The target was a putative MarR family transcriptional regulator from Mycobacteriales.

Target sequence: MSEWLDERSMQAWLAYVQMRMKVEGEIAFGLERDGLSGADYEVLASLSAQSDGSMRAKDLARAMNWHKARLSRQLARMDKRGLLTRAQAPDDARGIVVTLSTRGRSTLDGAAPKHAALIRRIFAEQLTEPEAAALISLSAKVIAAVDNEHQID

Starting binder sequence: MKISEEELRRRLSELVRDYKPKKVFSAAEVLEEYAEAQDDEKLRRLIVDAAAEYIRKDPKGQYGYVLVAGLKRYLDDDEFLELMRAVRERQR

Folding the sequences together gives this model.
């Protein structure tokens, strides 16, 4: 039934899942009040981090850990709202390049301070220095283990 | 691979009826399989409704996060917020 983890490991796993989902929920609820989804914000922020405001759709899907079909629908909705544009990649007829629009950048700039303040309050201010160091170390180990699973096929 | 609407409704009803707190990982896995297999919005709606009902049976919202986490990559934004509202209501 649930004999795949011992009690300590189960408690840690449930705490991790609960924390992750509560933080994501608070972010999503906060952005909703500003007329944005969490997905809208993640796409806009990812594009803004690029020097030319552009990314391949496949790289966006990978970064967000989404199926391509879901990302395609999200990008279409954002394109319709004028937040980004999509164009055929110059070196790949099947590739799509997603580019942040002026309206998209303005929308992101309007939301980003509240987003940052929320994360500061609910996450950054809750950490002691040893907790932050432990989280960084733990995250690196788990990410490496996940990457090894993909190498095995 | 795809399941008919009738069969999906039946399986979802059984899943919710047979709710047990510590079976949430198995329930999440089943709902994820259905969500991955379905590209029909009506059938996805049924899956989201079942997840919400399962969450509402969860005492104090202890395990509802597991269902939401397992489904998240298949949910659109409104569906995610809907399920998170259901979790929050259990924690009041």
């Amino acid at each position: 039934m649930s004999e795949w983890l011992d009690e300590r490991s189960m408690q840690a796993w449930l705490a991790y899942v609960q924390m992750r989902m509560k933080v994501e929920g608070e972010i999503a609820f906060g952005l909703e009040r500003d007329g944005l989804s969490g997905a809208d914000y993640e796409v806009l922020a990812s594009l803004s981090a690029q020097s030319d405001g552009s990314m391949r759709a496949k790289d966006l899907a990978r970064a967000m850990n989404w199926h391509k079909a879901r990302l395609s629908r999200q990008l279409a909705r954002m394109d319709k709202r004028g937040l980004l544009t999509r164009a055929q990649a110059p070196d790949d007829a099947r590739g799509i390049v997603v580019t942040l629009s002026t309206r998209g950048r303005s929308t992101l700039d309007g939301a980003a301070p509240k987003h940052a303040a929320l994360i500061r309050r609910i996450f950054a201010e809750q950490l002691t220095e040893p907790e932050a160091a432990a989280l960084i170390s733990l995250s690196a180990k788990v990410i490496a283990a996940v990457d090894n699973e993909h190498q095995i096929d | 691979m795809k399941i008919s609407e009738e069969e999906l409704r039946r399986r979802l009803s059984e899943l919710v009826r047979d709710y047990k707190p510590k079976k949430v990982f198995s329930a999440a896995e089943v709902l994820e399989e259905y969500a991955e297999a379905q590209d029909d919005e009506k059938l996805r709606r049924l899956i989201v409704d079942a997840a919400a009902e399962y969450i509402r049976k969860d005492p104090k919202g202890q395990y509802g996060y597991v269902l939401v986490a397992g489904l998240k990559r298949y949910l659109d934004d409104d569906e995610f917020l809907e399920l998170m509202r259901a979790v929050r209501e259990r924690q009041r």

All structures and outcomes here were computed predictions, not measurements from an assay.

## Mutant 1: G61V

G61V seemed to help predicted binding, and this mutant became the working design. Neither glycine nor valine at this helix 4 position made steady contact with the target. Elsewhere, binder D39 and R44 came to rest against target A69 and R73, respectively, and binder D77 gained a hydrogen bond to the target G38 backbone, while binder F80 left target A28. Replacing a flexible glycine may have acted indirectly, by adjusting the binder's fold.

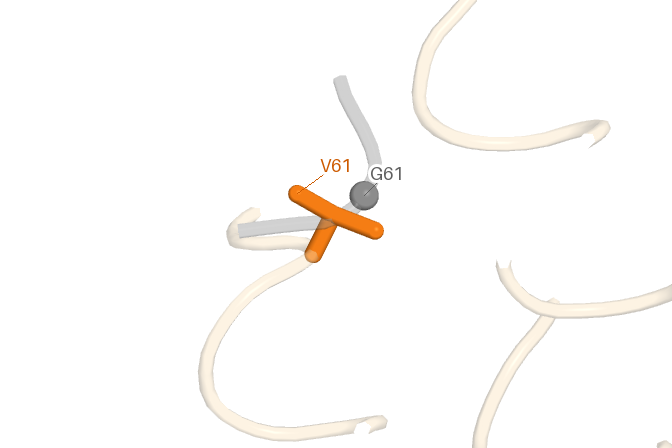
G61V, with the old residue gray and the new orange; target residues, blue in close-ups, are too distant to appear here. Dashes in these pictures mark polar contacts in a single prediction; the text goes by what most predictions agree on, which may be fewer bonds.

## Mutant 2: E36D, R73H

The E36D/R73H mutant was predicted to bind less strongly and was dropped. Binder R73, in helix 4, had lain against target W66 and H67 and shared a backbone hydrogen bond with H67; histidine kept none of this. In helix 2, the shorter D36 lost a marginal contact with target H67. Binder D39, R44 and K72 also lost contacts. Position 73 seemed the likelier cause, although neither edit was tested alone.

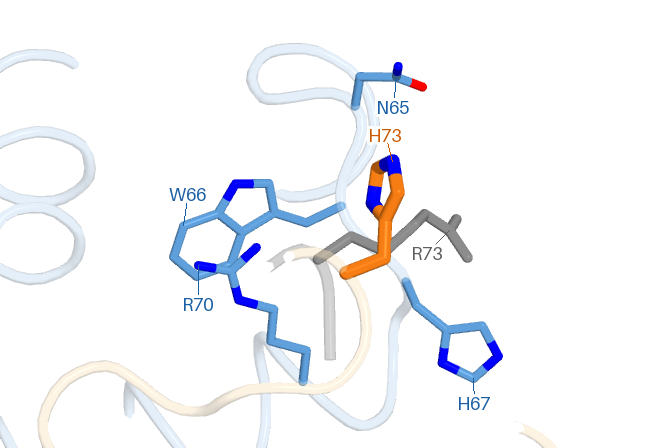
Binder R73H beside target N65, W66, H67 and R70.

## Mutant 3: D76L, D77S, R85F

With D76L, D77S and R85F, predicted affinity fell far below that of the working design, which was retained. All three original residues had formed salt bridges: loop residue D76 with target R73 and R77, and helix 5 residues D77 and R85 with target R70 and E32, respectively. The mutant could not be placed reliably on the target, plausibly because so much charge pairing was removed at once.

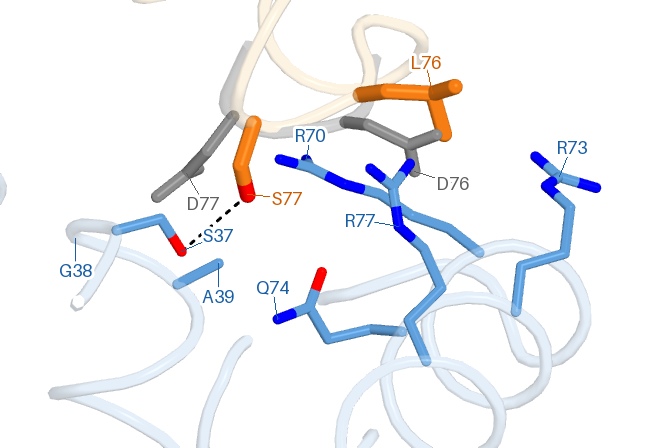
Binder D77S and D76L with target S37, G38, A39, R70, R73, Q74 and R77.

## Mutant 4: Y74F, L75Y, D77L

Together, Y74F, L75Y and D77L seemed to hurt predicted binding severely and were discarded. Binder Y74 and L75, where helix 4 turns into a loop, had hydrogen-bonded through their backbones to target R73 and R70. Binder D77 had paired with target R70 and bonded to the backbone of G38 and A39, which a leucine side chain cannot do. No dependable complex emerged, so each edit's share remained unknown.

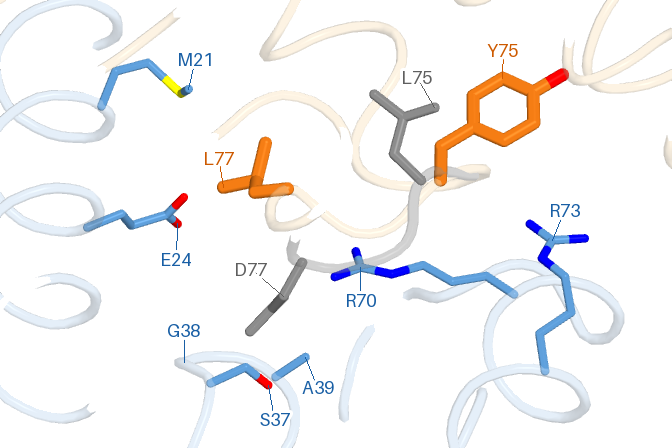
Binder D77L and L75Y with target M21, E24, S37, G38, A39, R70 and R73.

## Mutant 5: D18G, L43F, R73Q

The D18G/L43F/R73Q mutant was expected to bind about as strongly as the working design and was not adopted. Positions 18 and 43, in helices 1 and 3, had no steady target contact before or after. Binder Q73 stopped packing against target H67 but kept the backbone hydrogen bond to it and the contact with W66, suggesting that arginine's charge was dispensable here.

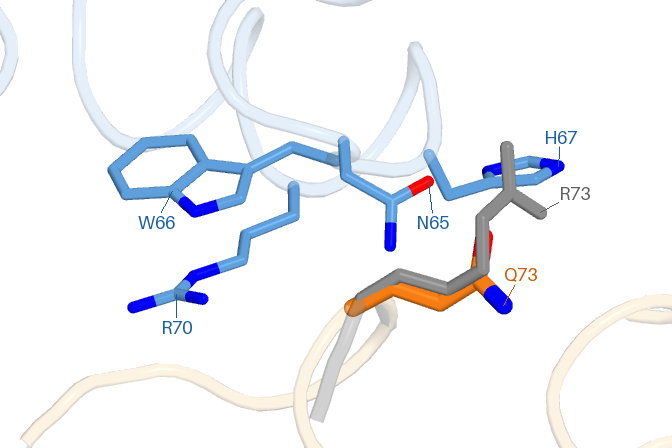
Binder R73Q beside target N65, W66, H67 and R70.

## Mutant 6: Q38T, K72R

With Q38T and K72R, modelled affinity decreased, and the working design stood. In helix 4, R72 preserved lysine's salt bridge with target E24 but lost its contact with M21 and its backbone hydrogen bond to R70. Binder D39, R44 and R73 lost contacts too. Loop position 38 made no steady target contact, but a branched threonine might have disturbed neighbouring D39, so the decline could not be assigned to K72R.

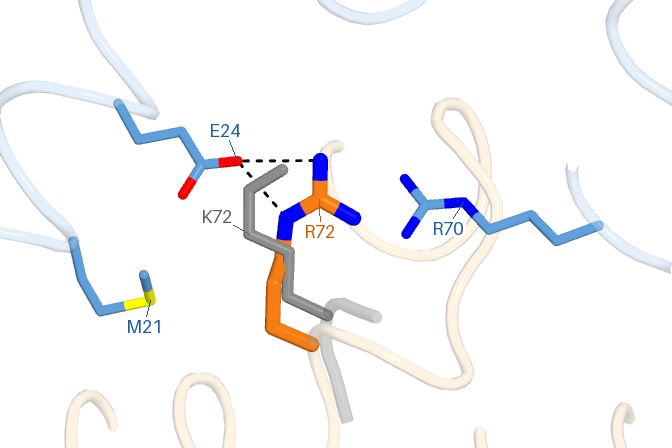
Binder K72R with target M21, E24 and R70.

## Mutant 7: K20A, K72R

K20A with K72R seemed to improve predicted binding, and both edits entered the working design. Loop position 20 had no steady target contact as either residue. Binder R72 again paired with target E24 and left M21, but this time its backbone bond to target R70 survived. The contrast with mutant 6 pointed to the accompanying edits, without showing whether arginine itself helped.

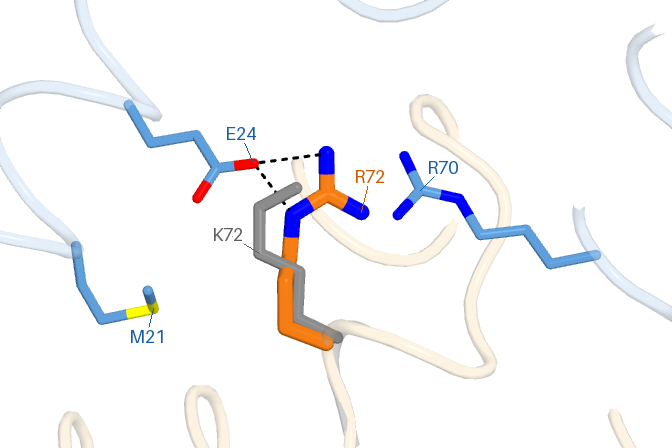
Binder K72R beside target M21, E24 and R70.

## Mutant 8: L43K

The L43K mutant was predicted to bind far less strongly and was rejected. Neither side chain at this helix 3 position steadily touched the target. Nevertheless, nearby binder D39 lost target A69 and its salt bridge with target R73, and binder R44 also left that arginine. A new hydrogen bond from binder D77 to target S37 did not compensate. The charged lysine probably disrupted hydrophobic packing that positioned helix 3 and the preceding loop.

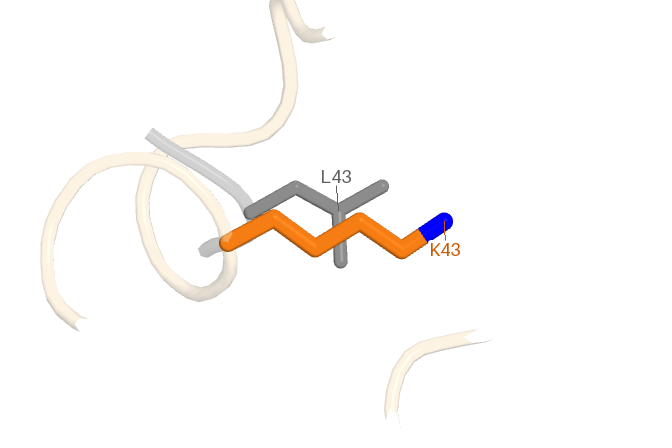
Binder L43K, with no target residue near enough to draw.

## Mutant 9: F25N, L43M, R90L

With F25N, L43M and R90L, computed affinity dropped relative to the working design, and the edits were not kept. Binder F25, in helix 2, had nestled against target M1, W4, M10 and W13, whereas the small, polar asparagine only grazed W4. Positions 43 and 90 had no steady target contacts, making lost hydrophobic packing the simplest explanation, though an indirect effect remained possible.

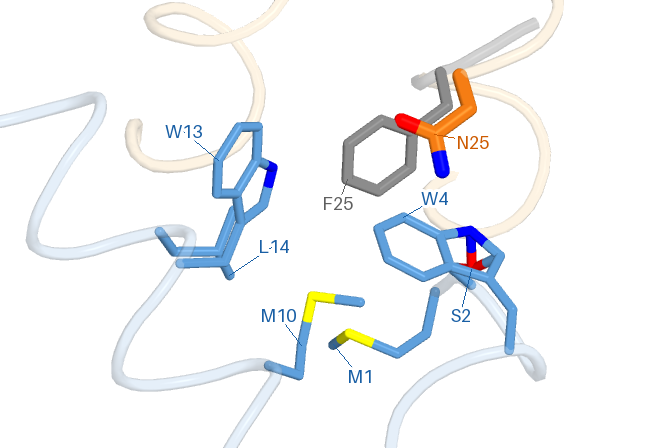
Binder F25N with target M1, S2, W4, M10, W13 and L14.

## Mutant 10: D39E, R44L, R72P

D39E, R44L and R72P seemed to damage predicted binding greatly and were set aside. Binder D39 and R44 had both engaged target R73, while binder R72 had held target E24 and R70. Proline can form no salt bridge and probably distorted helix 4. The modelled complex was too uncertain to reveal new contacts or separate the edits.

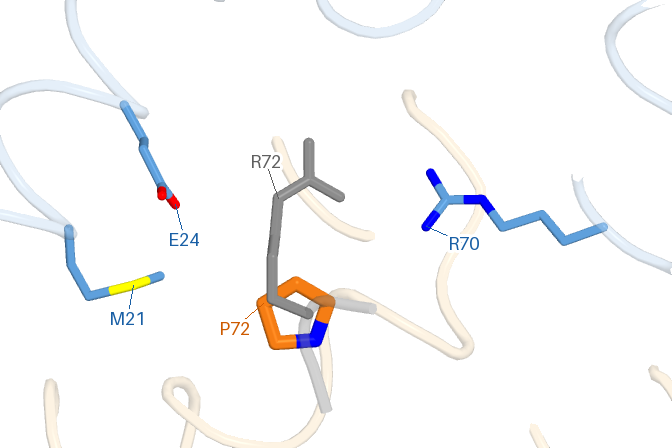
Binder R72P with target M21, E24 and R70.

## Mutant 11: F25Y, D76Y, R88N

The F25Y/D76Y/R88N mutant was expected to bind much less strongly, leaving the working design unchanged. Binder Y25 retained only W4 of the target's hydrophobic patch, perhaps because its hydroxyl suited that surface poorly. Y76 leaned on target R73 but lacked aspartate's salt bridges to R73 and R77. In helix 5, N88 traded a salt bridge with target E26 and packing against F29 for a hydrogen bond to K22. Binder D39 and R44 also lost contacts, and gains at D77, F80 and L81 did not make up the difference.

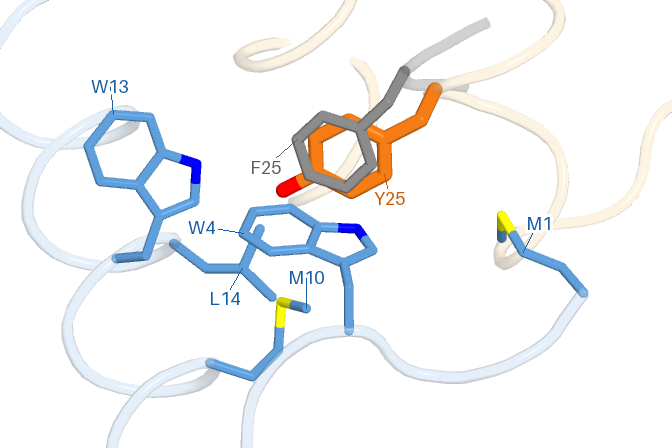
Binder F25Y with target M1, W4, M10, W13 and L14.

## Mutant 12: Q62M, Y65W, A69L

With Q62M, Y65W and A69L in helix 4, predicted affinity decreased sharply, and the mutant was dropped. Binder M62 only skimmed target L14, against which glutamine had packed. W65 added target V17 to tyrosine's contacts with Q18, M21 and K22, and L69 exchanged target M21 for W13, V17 and R20. Meanwhile, binder Y63 and R73 lost packing against target L14 and H67. The bulkier side chains may have reached further while preventing the helix from seating closely.

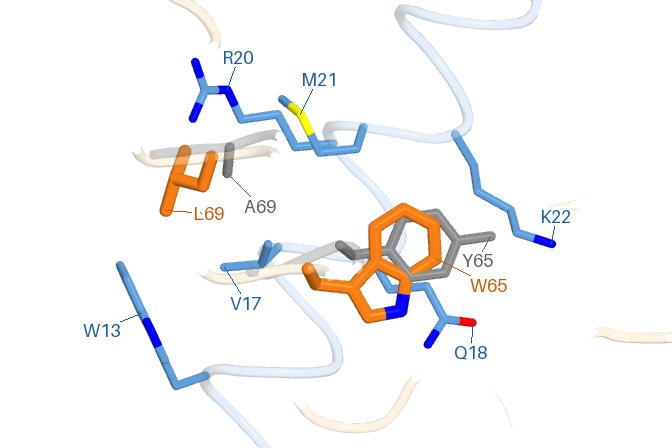
Binder Y65W and A69L with target W13, V17, Q18, R20, M21 and K22.

## Mutant 13: L67I, M84L, R92Q

L67I, M84L and R92Q seemed to help modelled binding, and all were carried forward. In helix 5, M84 had packed against target M21, whereas leucine merely brushed M21 and G25. Position 67 in helix 4 and terminal position 92 made no steady target contact. Binder R72 and L81 lost packing against target E24 and F29, so the contacts did not explain the gain.

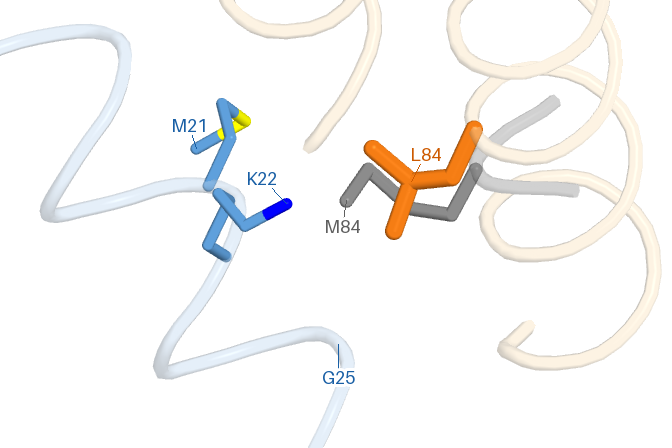
Binder M84L with target M21, K22 and G25.

## Mutant 14: E36R, Y63R, D77S

The E36R/Y63R/D77S mutant was predicted to bind far more weakly and was discarded. Binder position 36 still only grazed target H67, but R63 lost tyrosine's contact with the hydrophobic target L14. S77 hydrogen-bonded to target S37, giving up aspartate's hold on A39 and its salt bridge with R70. These losses plausibly outweighed the packing regained by binder R72 and L81.

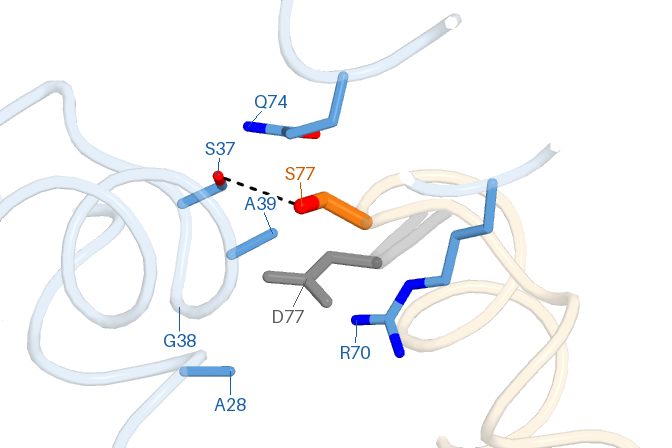
Binder D77S with target A28, S37, G38, A39, R70 and Q74.

## Mutant 15: L81K

With L81K, computed affinity roughly matched that of the working design, and the edit was not adopted. Lysine at this helix 5 position kept leucine's contact with target A28, reached F29 and formed a salt bridge with E32. The cost of ordering and desolvating a flexible, charged side chain may have offset those additions.

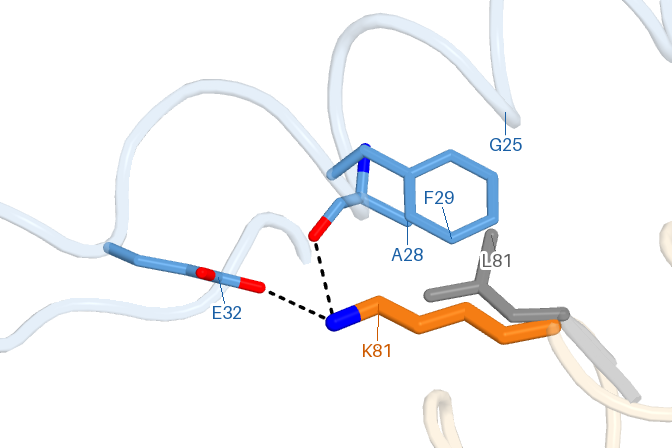
Binder L81K with target G25, A28, F29 and E32.

## Final design and target preferences

The best design was mutant 13, which carried K20A, G61V, L67I, K72R, M84L and R92Q. It was predicted to bind far better than the start, with a confidently modelled interface.

Final binder sequence: MKISEEELRRRLSELVRDYAPKKVFSAAEVLEEYAEAQDDEKLRRLIVDAAAEYIRKDPKVQYGYVIVAGLRRYLDDDEFLELLRAVRERQQ

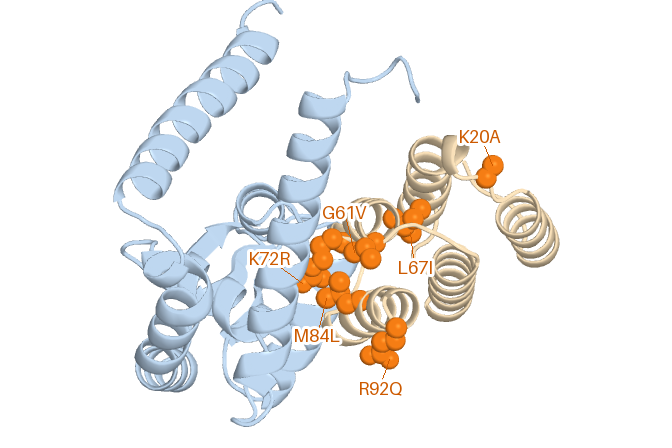
The final complex, with the target pale blue, the binder pale orange and side chains differing from the start as orange spheres.

The predictions favored a binder combining hydrophobic packing with charge pairing, although most evidence came from combined edits. Packing rested on binder F25 against target W4 and M10, Y63 against L14, and Y65, V68 and a small A69 around M21. Acidic binder D76 and D77 matched target R70, R73 and R77, while a basic residue at binder position 72 paired with target E24. The backbone of binder positions 72 to 75 bonded to target H67, R70 and R73, with arginine or glutamine suiting binder position 73.

Behind the interface, the predictions favored valine at binder position 61 and a hydrophobic residue at 43, probably to keep binder D39 and R44 against the target. They argued against lysine at 43, and against combinations that removed the aspartates at 76 or 77, made position 25 more polar, enlarged 65 and 69, or introduced arginine at 63, proline at 72 or histidine at 73.